The binder covers a patch of a protein-tyrosine phosphatase (PTPc superfamily) from Psychroflexus torquis where a helix runs beside a strand. Hydrophobic side chains line the middle of this surface, with charged ones around the rim. The binder, a 79-residue miniprotein, meets it mainly through its first and third helices and its N-terminal loop.

Target sequence: MQLFEVSKINNCRIYISSCPEVSENGSIKLPKFNDLEIVLISLLENREAKFLKLEDESEEAKKVYSEFIHFPIPDMGIPVYKDFVTFIDLMFFKTQHSKKIIIHCKHGIGRSGLIALGLMVKDGSDLIESIKKISKIRGYDIPQSRSQRKLLSYYATNRNKT

Starting binder: MLNRWFSARVFRIFLDAKDDRARRLGLRSRTAVRLARQMRRLANSEPSSEEEHERNYRLFLRLYRQLDALLARLRRRRQ

Co-folded model of the target and the binder:
Amino acid sequence: MQLFEVSKINNCRIYISSCPEVSENGSIKLPKFNDLEIVLISLLENREAKFLKLEDESEEAKKVYSEFIHFPIPDMGIPVYKDFVTFIDLMFFKTQHSKKIIIHCKHGIGRSGLIALGLMVKDGSDLIESIKKISKIRGYDIPQSRSQRKLLSYYATNRNKT
Amino acid sequence: MLNRWFSARVFRIFLDAKDDRARRLGLRSRTAVRLARQMRRLANSEPSSEEEHERNYRLFLRLYRQLDALLARLRRRRQ
Repeated sequence: MQLFEVSKINNCRIYISSCPEVSENGSIKLPKFNDLEIVLISLLENREAKFLKLEDESEEAKKVYSEFIHFPIPDMGIPVYKDFVTFIDLMFFKTQHSKKIIIHCKHGIGRSGLIALGLMVKDGSDLIESIKKISKIRGYDIPQSRSQRKLLSYYATNRNKT
Repeated sequence: MLNRWFSARVFRIFLDAKDDRARRLGLRSRTAVRLARQMRRLANSEPSSEEEHERNYRLFLRLYRQLDALLARLRRRRQ
């Protein structure tokens, strides 16, 4: 995993990342940290995880991190809007007790960037400035697709309607 | 994007992660069991109005906060 810290919300550092590396013998490589409250989030679809030899990622991650959450999103795609809003709310809430939240897809660009931008907007950041920040940190244009940009624009417009 | 109702599926994903963490840590708490049970009822509920939906959503988030804090506290007591 190559981790890119893109934001800090409360005392929680937010990372986007490529998927875990798998060694030649099939061992899933997960970075270890001194912090105890770390959440790993996989956005891989099940078929992707199987192709990448990550079927056991959940069990391996639970040995090293406090929680593992699987929230599949199609590559270059988006979740259903209410799933996105609910997911961002609960993740944002977890920033109160977690030291690190690591969000990965395959490359740690498009889908990971979508979720990270959602969190930054929920935290009150301007969407356009957040896009510039995350894109500079990662070295690629984020979001990667028009549907992802449209989702984020709609979310930013409606985030304060309670 | 026509519906502002909470996602029961996402609520269950996060609640399952908490249950799994409690199990892995060997933690037992009647308060944690009650909180998780109430949250599952909310996640499986079928609100009949926008007001009921919003109330249930806010209640779920409040209970999740309490459960998260309780589990963190119980873990510190073990270690």

All structures and effects described here are computed predictions, and no binding was measured. Each trial makes one mutation in the template, the best design up to that point.

## Trial 1: F14L

Binder F14, in helix 1, packs against target I69, F87, L90, M91 and K94. With leucine in its place, predicted affinity decreases sharply. L14 still reaches I69, L90 and M91 but loses F87 and K94, and binder R21 and R24 also give up contacts. Leucine is hydrophobic, but probably too small to fill the space between the target's strand and helix.

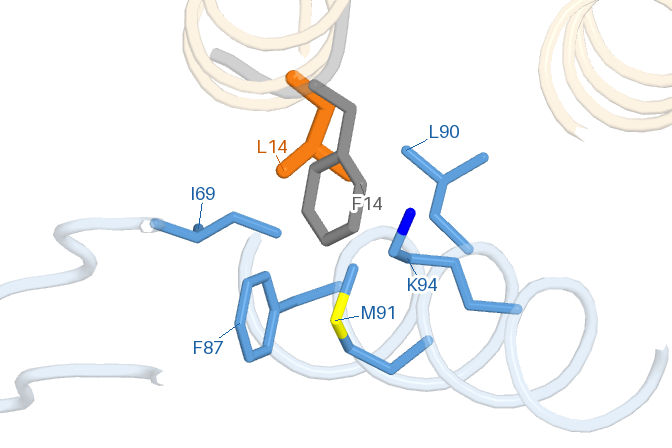
F14L beside target I69, F87, L90, M91 and K94, with the old side chain gray, the new one orange and target residues blue. Here and below, any dashes link polar atoms that lie close in one sampled model; the discussion ignores those that don't recur across predictions.

## Trial 2: R65M

In helix 3, binder R65 rests against target F93. Methionine leaves predicted affinity about the same. M65 only grazes target F93, Q96 and H97, suggesting that the arginine's packing contributes little. The template keeps R65.

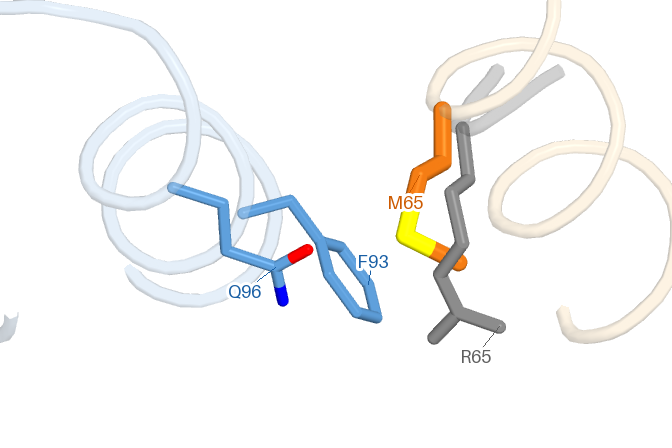
R65M with target F93 and Q96.

## Trial 3: A17F

Binder A17, in helix 1, lightly touches the target strand at E67, F68 and I69. Phenylalanine brings a large decrease in predicted affinity. The mutant has no reliably predicted binding position, so its contacts cannot be read. Most likely the helix lies too close to the strand to admit a ring.

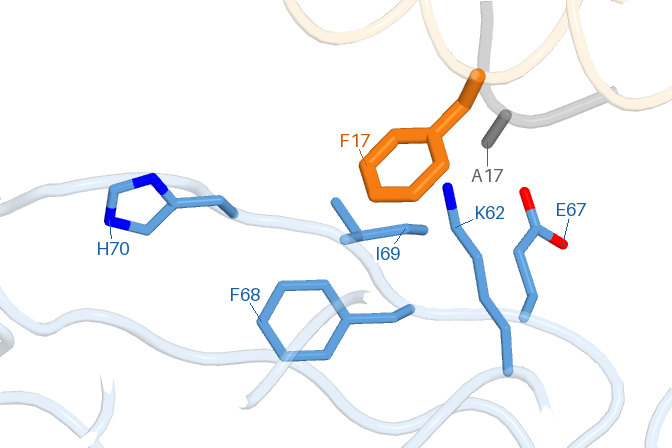
A17F with target K62, E67, F68, I69 and H70.

## Trial 4: K18R

Binder K18, in helix 1, packs against target E67 and forms a salt bridge with it, while lying near the like-charged target K94. Predicted affinity is essentially unchanged by arginine. R18 loses the packing but keeps the salt bridge and the proximity to K94, so either positive side chain appears to serve. K18 stays.

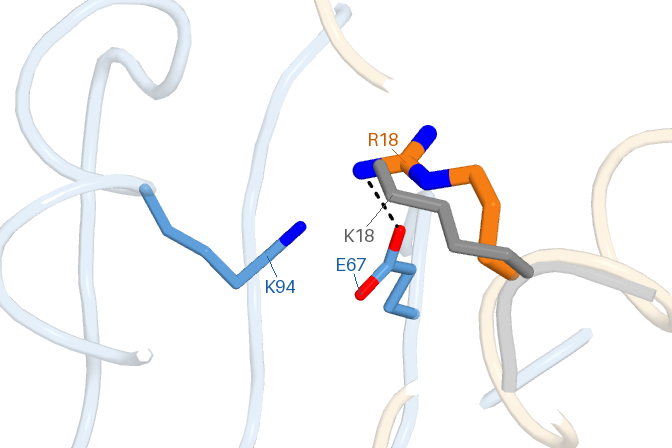
K18R with target E67 and K94.

## Trial 5: I13N

Binder I13, also in helix 1, brushes target I69, H70 and F71. On changing it to asparagine, predicted affinity decreases. N13 makes a hydrogen bond to the backbone of target H70, while binder S7 stops packing on target K82. The new bond may not repay the cost of stripping water from an amide in partly hydrophobic surroundings.

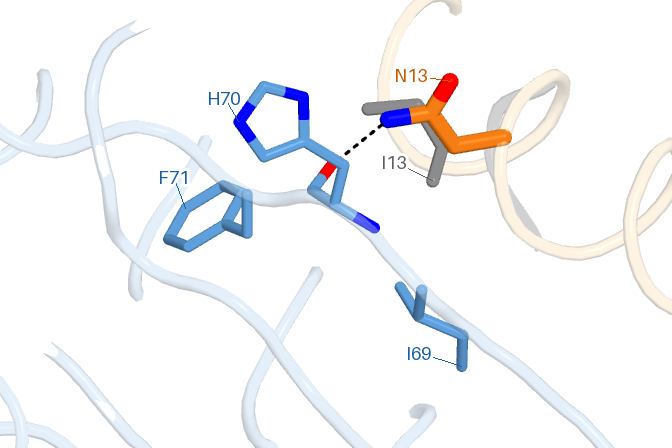
I13N with target I69, H70 and F71.

## Trial 6: R21Q

Binder R21, in helix 1, forms salt bridges with target E37 and E67 and packs against the latter. Glutamine produces a large increase in predicted affinity, and this design becomes the template.

Q21 gives up the salt bridges, keeps the packing on E67 and makes a hydrogen bond to the backbone of target S66. Elsewhere, binder Y57 and L61 gain packing on target T86 and D89 respectively, binder R4 bonds to the backbone of target T162, and binder R75 loses target L36. Exposed salt bridges are often worth little because water competes for the charges, and the shorter amide may let the whole binder settle more closely.

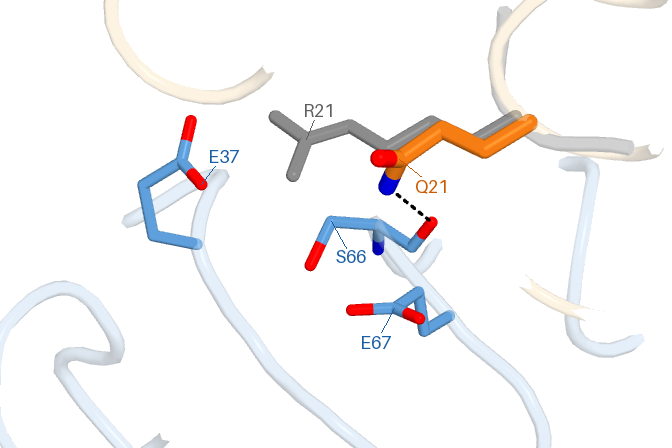
R21Q with target E37, S66 and E67.

## Trial 7: F11Y

Binder F11, in helix 1, lies against target T86 and L90. Adding a hydroxyl to make tyrosine causes predicted affinity to decrease steeply. Y11 packs on the same residues, but the recently gained contacts of binder R4 and Y57 disappear. The local contacts do not explain the loss, though the hydroxyl may be hard to accommodate without shifting the binder.

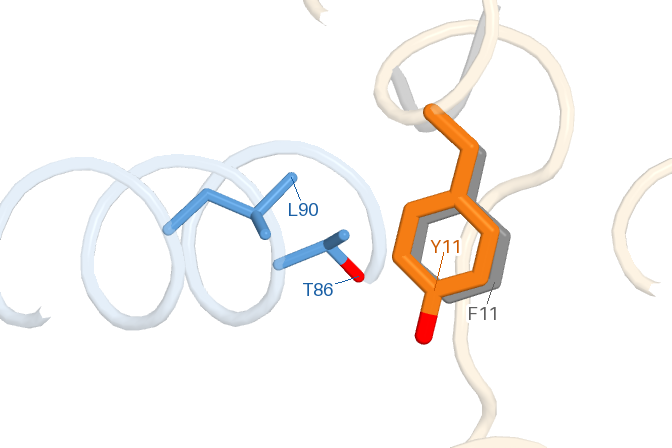
F11Y with target T86 and L90.

## Trial 8: F6G

Binder F6, in the N-terminal loop, makes only glancing contact with target K82 and T86. When glycine replaces it, predicted affinity increases, and the template now carries both R21Q and F6G.

G6 remains just as marginally in touch. Binder Q79 gains a hydrogen bond to target E37, while binder R4 loses its bond to target T162 and binder F11 its packing on target L90. These shifts give no clear explanation. Possibly the loop benefits from glycine's flexibility or from shedding a little-used hydrophobic ring.

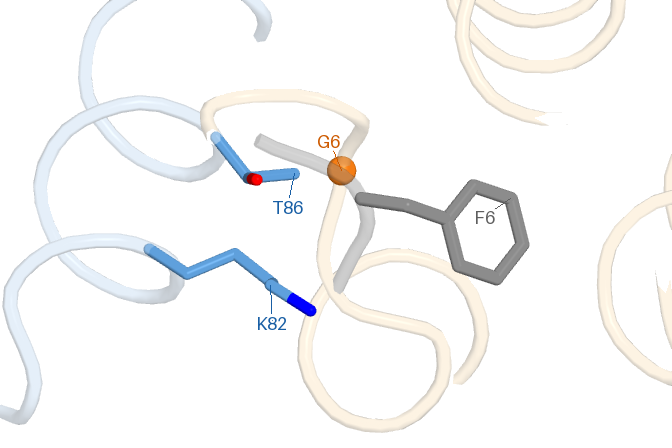
F6G with target K82 and T86.

## Trial 9: R24D

Binder R24, in helix 1, packs along target K62 and donates a hydrogen bond to its backbone. Predicted affinity decreases greatly with aspartate. D24 hardly reaches K62, and the bond from binder Q79 to target E37 is lost. A negative charge might seem to suit a neighboring lysine, but aspartate is short and cannot donate to a backbone carbonyl, which probably matters more here.

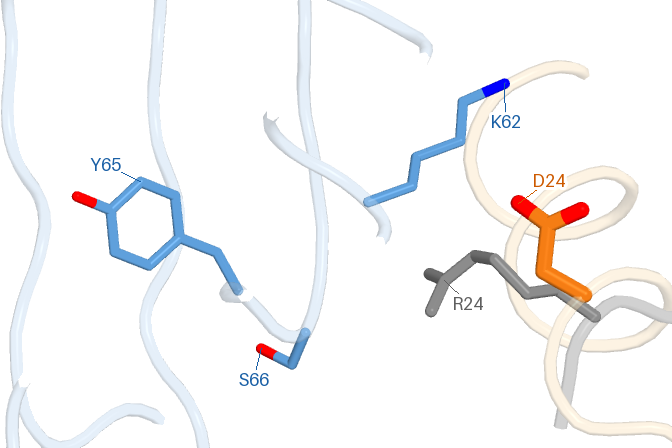
R24D with target K62, Y65 and S66.

## Trial 10: R4D

In the current template, binder R4 of the N-terminal loop only skims target T162. Reversing its charge with aspartate has no appreciable effect on predicted affinity. D4 skims target K82 instead, and binder S7 loses its packing on target T86. Charge seems unimportant at this peripheral position, and R4 is retained.

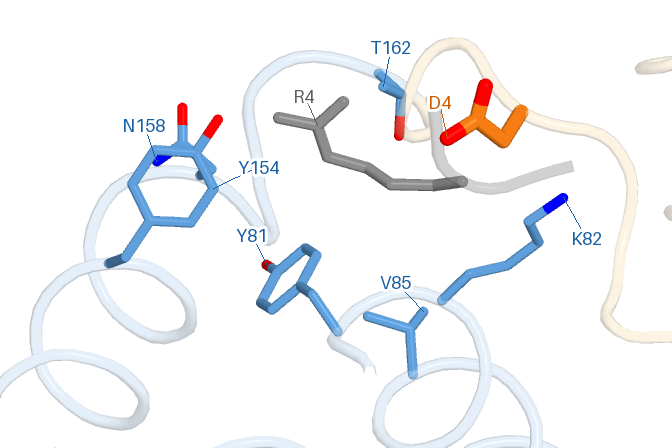
R4D with target Y81, K82, V85, Y154, N158 and T162.

## Trial 11: F11A

Binder F11 now packs only on target T86. Cutting it back to alanine leaves predicted affinity roughly level, so the template is unchanged. A11 has just faint contact with target T86 and L90. Together with the tyrosine result, obtained on an earlier template, this suggests that the ring is dispensable but that a larger, more polar one is disruptive.

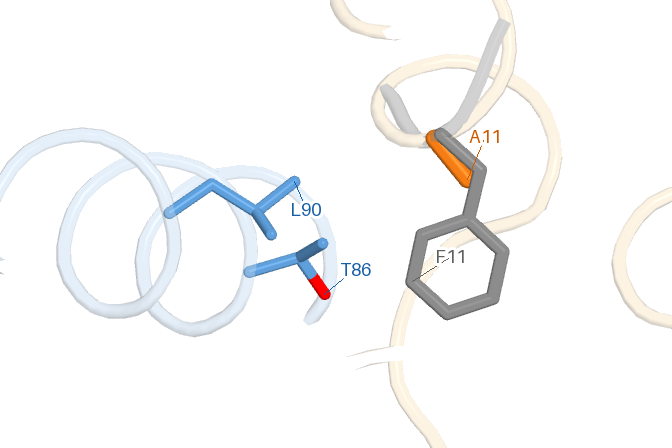
F11A with target T86 and L90.

## Trial 12: F14Y

Binder F14 still sits among target I69, F87, L90, M91 and K94. The result of substituting tyrosine is a large decrease in predicted affinity. Y14 keeps I69, F87 and L90 but loses M91 and K94. Binder S7, V10 and D20 also lose packing, although binder Y64 gains target F93. With leucine apparently too small and tyrosine too long or polar, this hydrophobic site seems closely matched to phenylalanine.

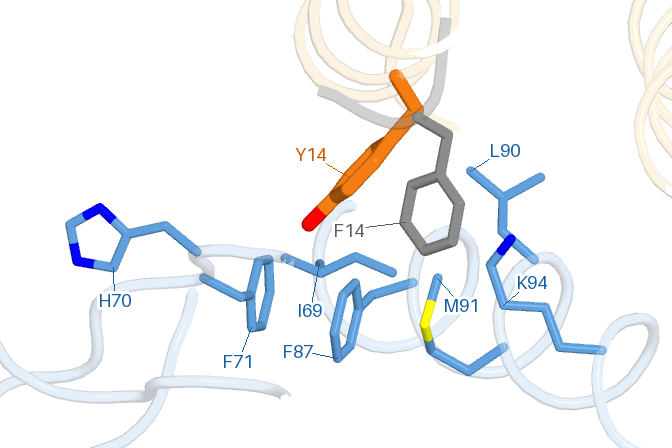
F14Y with target I69, H70, F71, F87, L90, M91 and K94.

## Trial 13: D68G

Binder D68, in helix 3, forms a salt bridge with target K94 while lying near the like-charged target E67. With glycine, predicted affinity decreases strongly. G68 merely brushes target H97. Binder F11 regains target L90, but binder Q21, Y57 and A72 lose contacts with target S66, T86 and H97, respectively. Both the missing salt bridge and glycine's tendency to loosen a helix could contribute, and this trial cannot separate them.

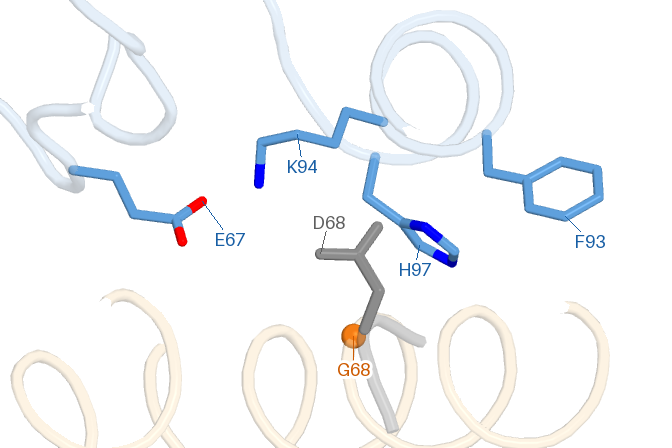
D68G with target E67, F93, K94 and H97.

## Trial 14: S45A

Binder S45 lies in a loop with no persistent contact with the target. Predicted affinity holds steady with alanine. A45 is equally uninvolved, and the loss of the bond between binder Q79 and target E37 has no evident cost. The template keeps S45.

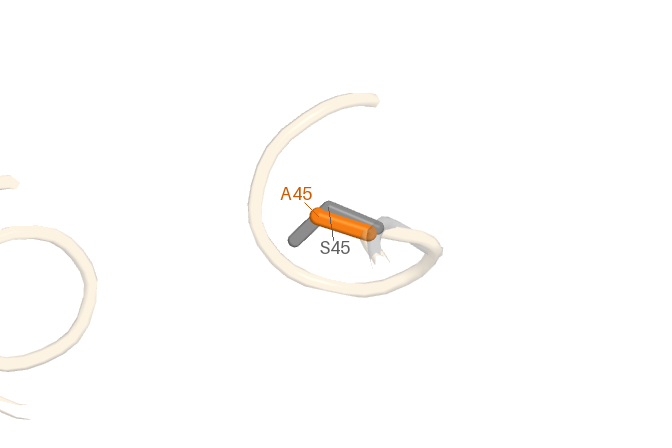
S45A, with no target residue close enough to be drawn.

## Trial 15: Y64F

Binder Y64, in helix 3, packs on target L90 and forms a hydrogen bond with target K94. Removing its hydroxyl to give phenylalanine makes little difference to predicted affinity. F64 packs against target L90, F93 and K94, and binder Q21 gains a bond to target E67, while binder Y57 and L61 lose packing. The gains and losses may roughly cancel, and Y64 stays.

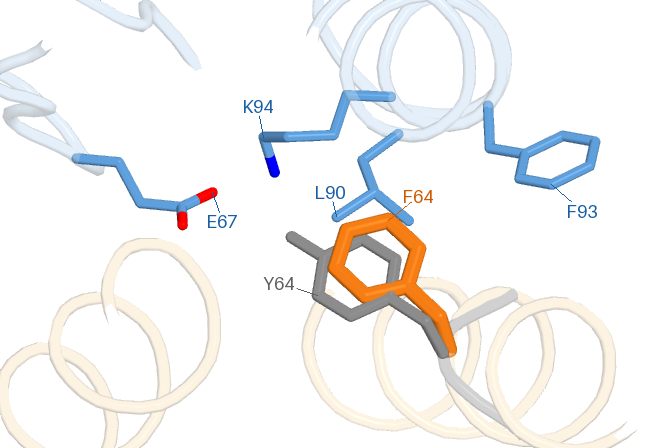
Y64F with target E67, L90, F93 and K94.

## Trial 16: R4F

Binder R4, still in slight contact with target T162, is changed to phenylalanine. Predicted affinity stays much as it was, and the mutation is not kept. F4 packs against target Y81, yet positive, negative and aromatic side chains all perform alike here, perhaps because the loop's end is mobile.

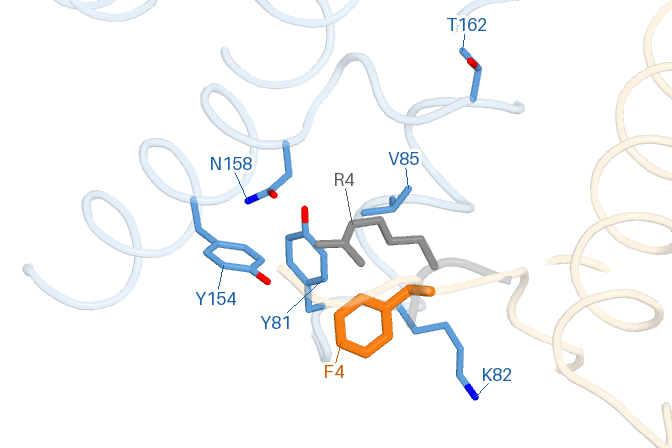
R4F with target Y81, K82, V85, Y154, N158 and T162.

## The final design

The best design is the template from trial 8, carrying R21Q and F6G. Its predicted affinity is much higher than that of the starting binder, and its interface is modelled with confidence.

Final binder: MLNRWGSARVFRIFLDAKDDQARRLGLRSRTAVRLARQMRRLANSEPSSEEEHERNYRLFLRLYRQLDALLARLRRRRQ

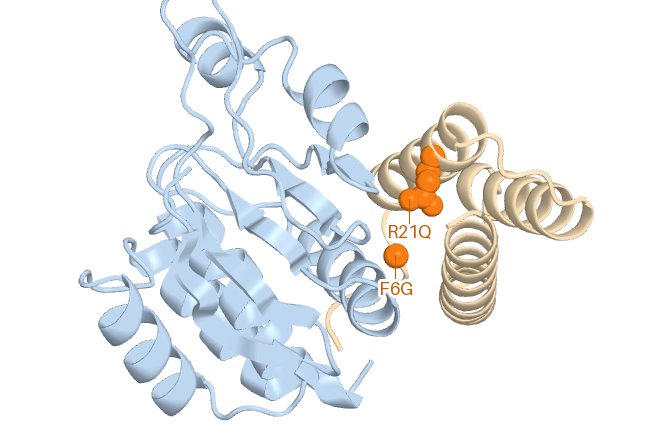
The final complex, with the target pale blue, the binder pale orange and side chains that differ from the start as orange spheres.

## What this target wants from a binder

The predictions favor phenylalanine at binder position 14, set among target I69, F87, L90, M91 and K94. Nearby, they favor a small residue at 17 and hydrophobic isoleucine over asparagine at 13. Around this center, the preferred polar residues are glutamine at 21 and arginine at 24, bonding to the backbone of target S66 and K62, and aspartate at 68, paired with target K94. Glycine is favored over phenylalanine at loop position 6.

Lysine or arginine serves at binder position 18, and either tyrosine or phenylalanine at 64, while positions 4, 45 and 65 tolerate the changes tried. Binder S7, R9, V10, D20, Y57 and L61 also contact the target but remain untested.

The models argue against leucine or tyrosine at 14, bulk at 17, tyrosine at 11, aspartate at 24 and glycine at 68. They favor a close fit over the hydrophobic center and well-placed polar groups at the rim, where an added salt bridge or hydrogen bond does not by itself ensure higher predicted affinity.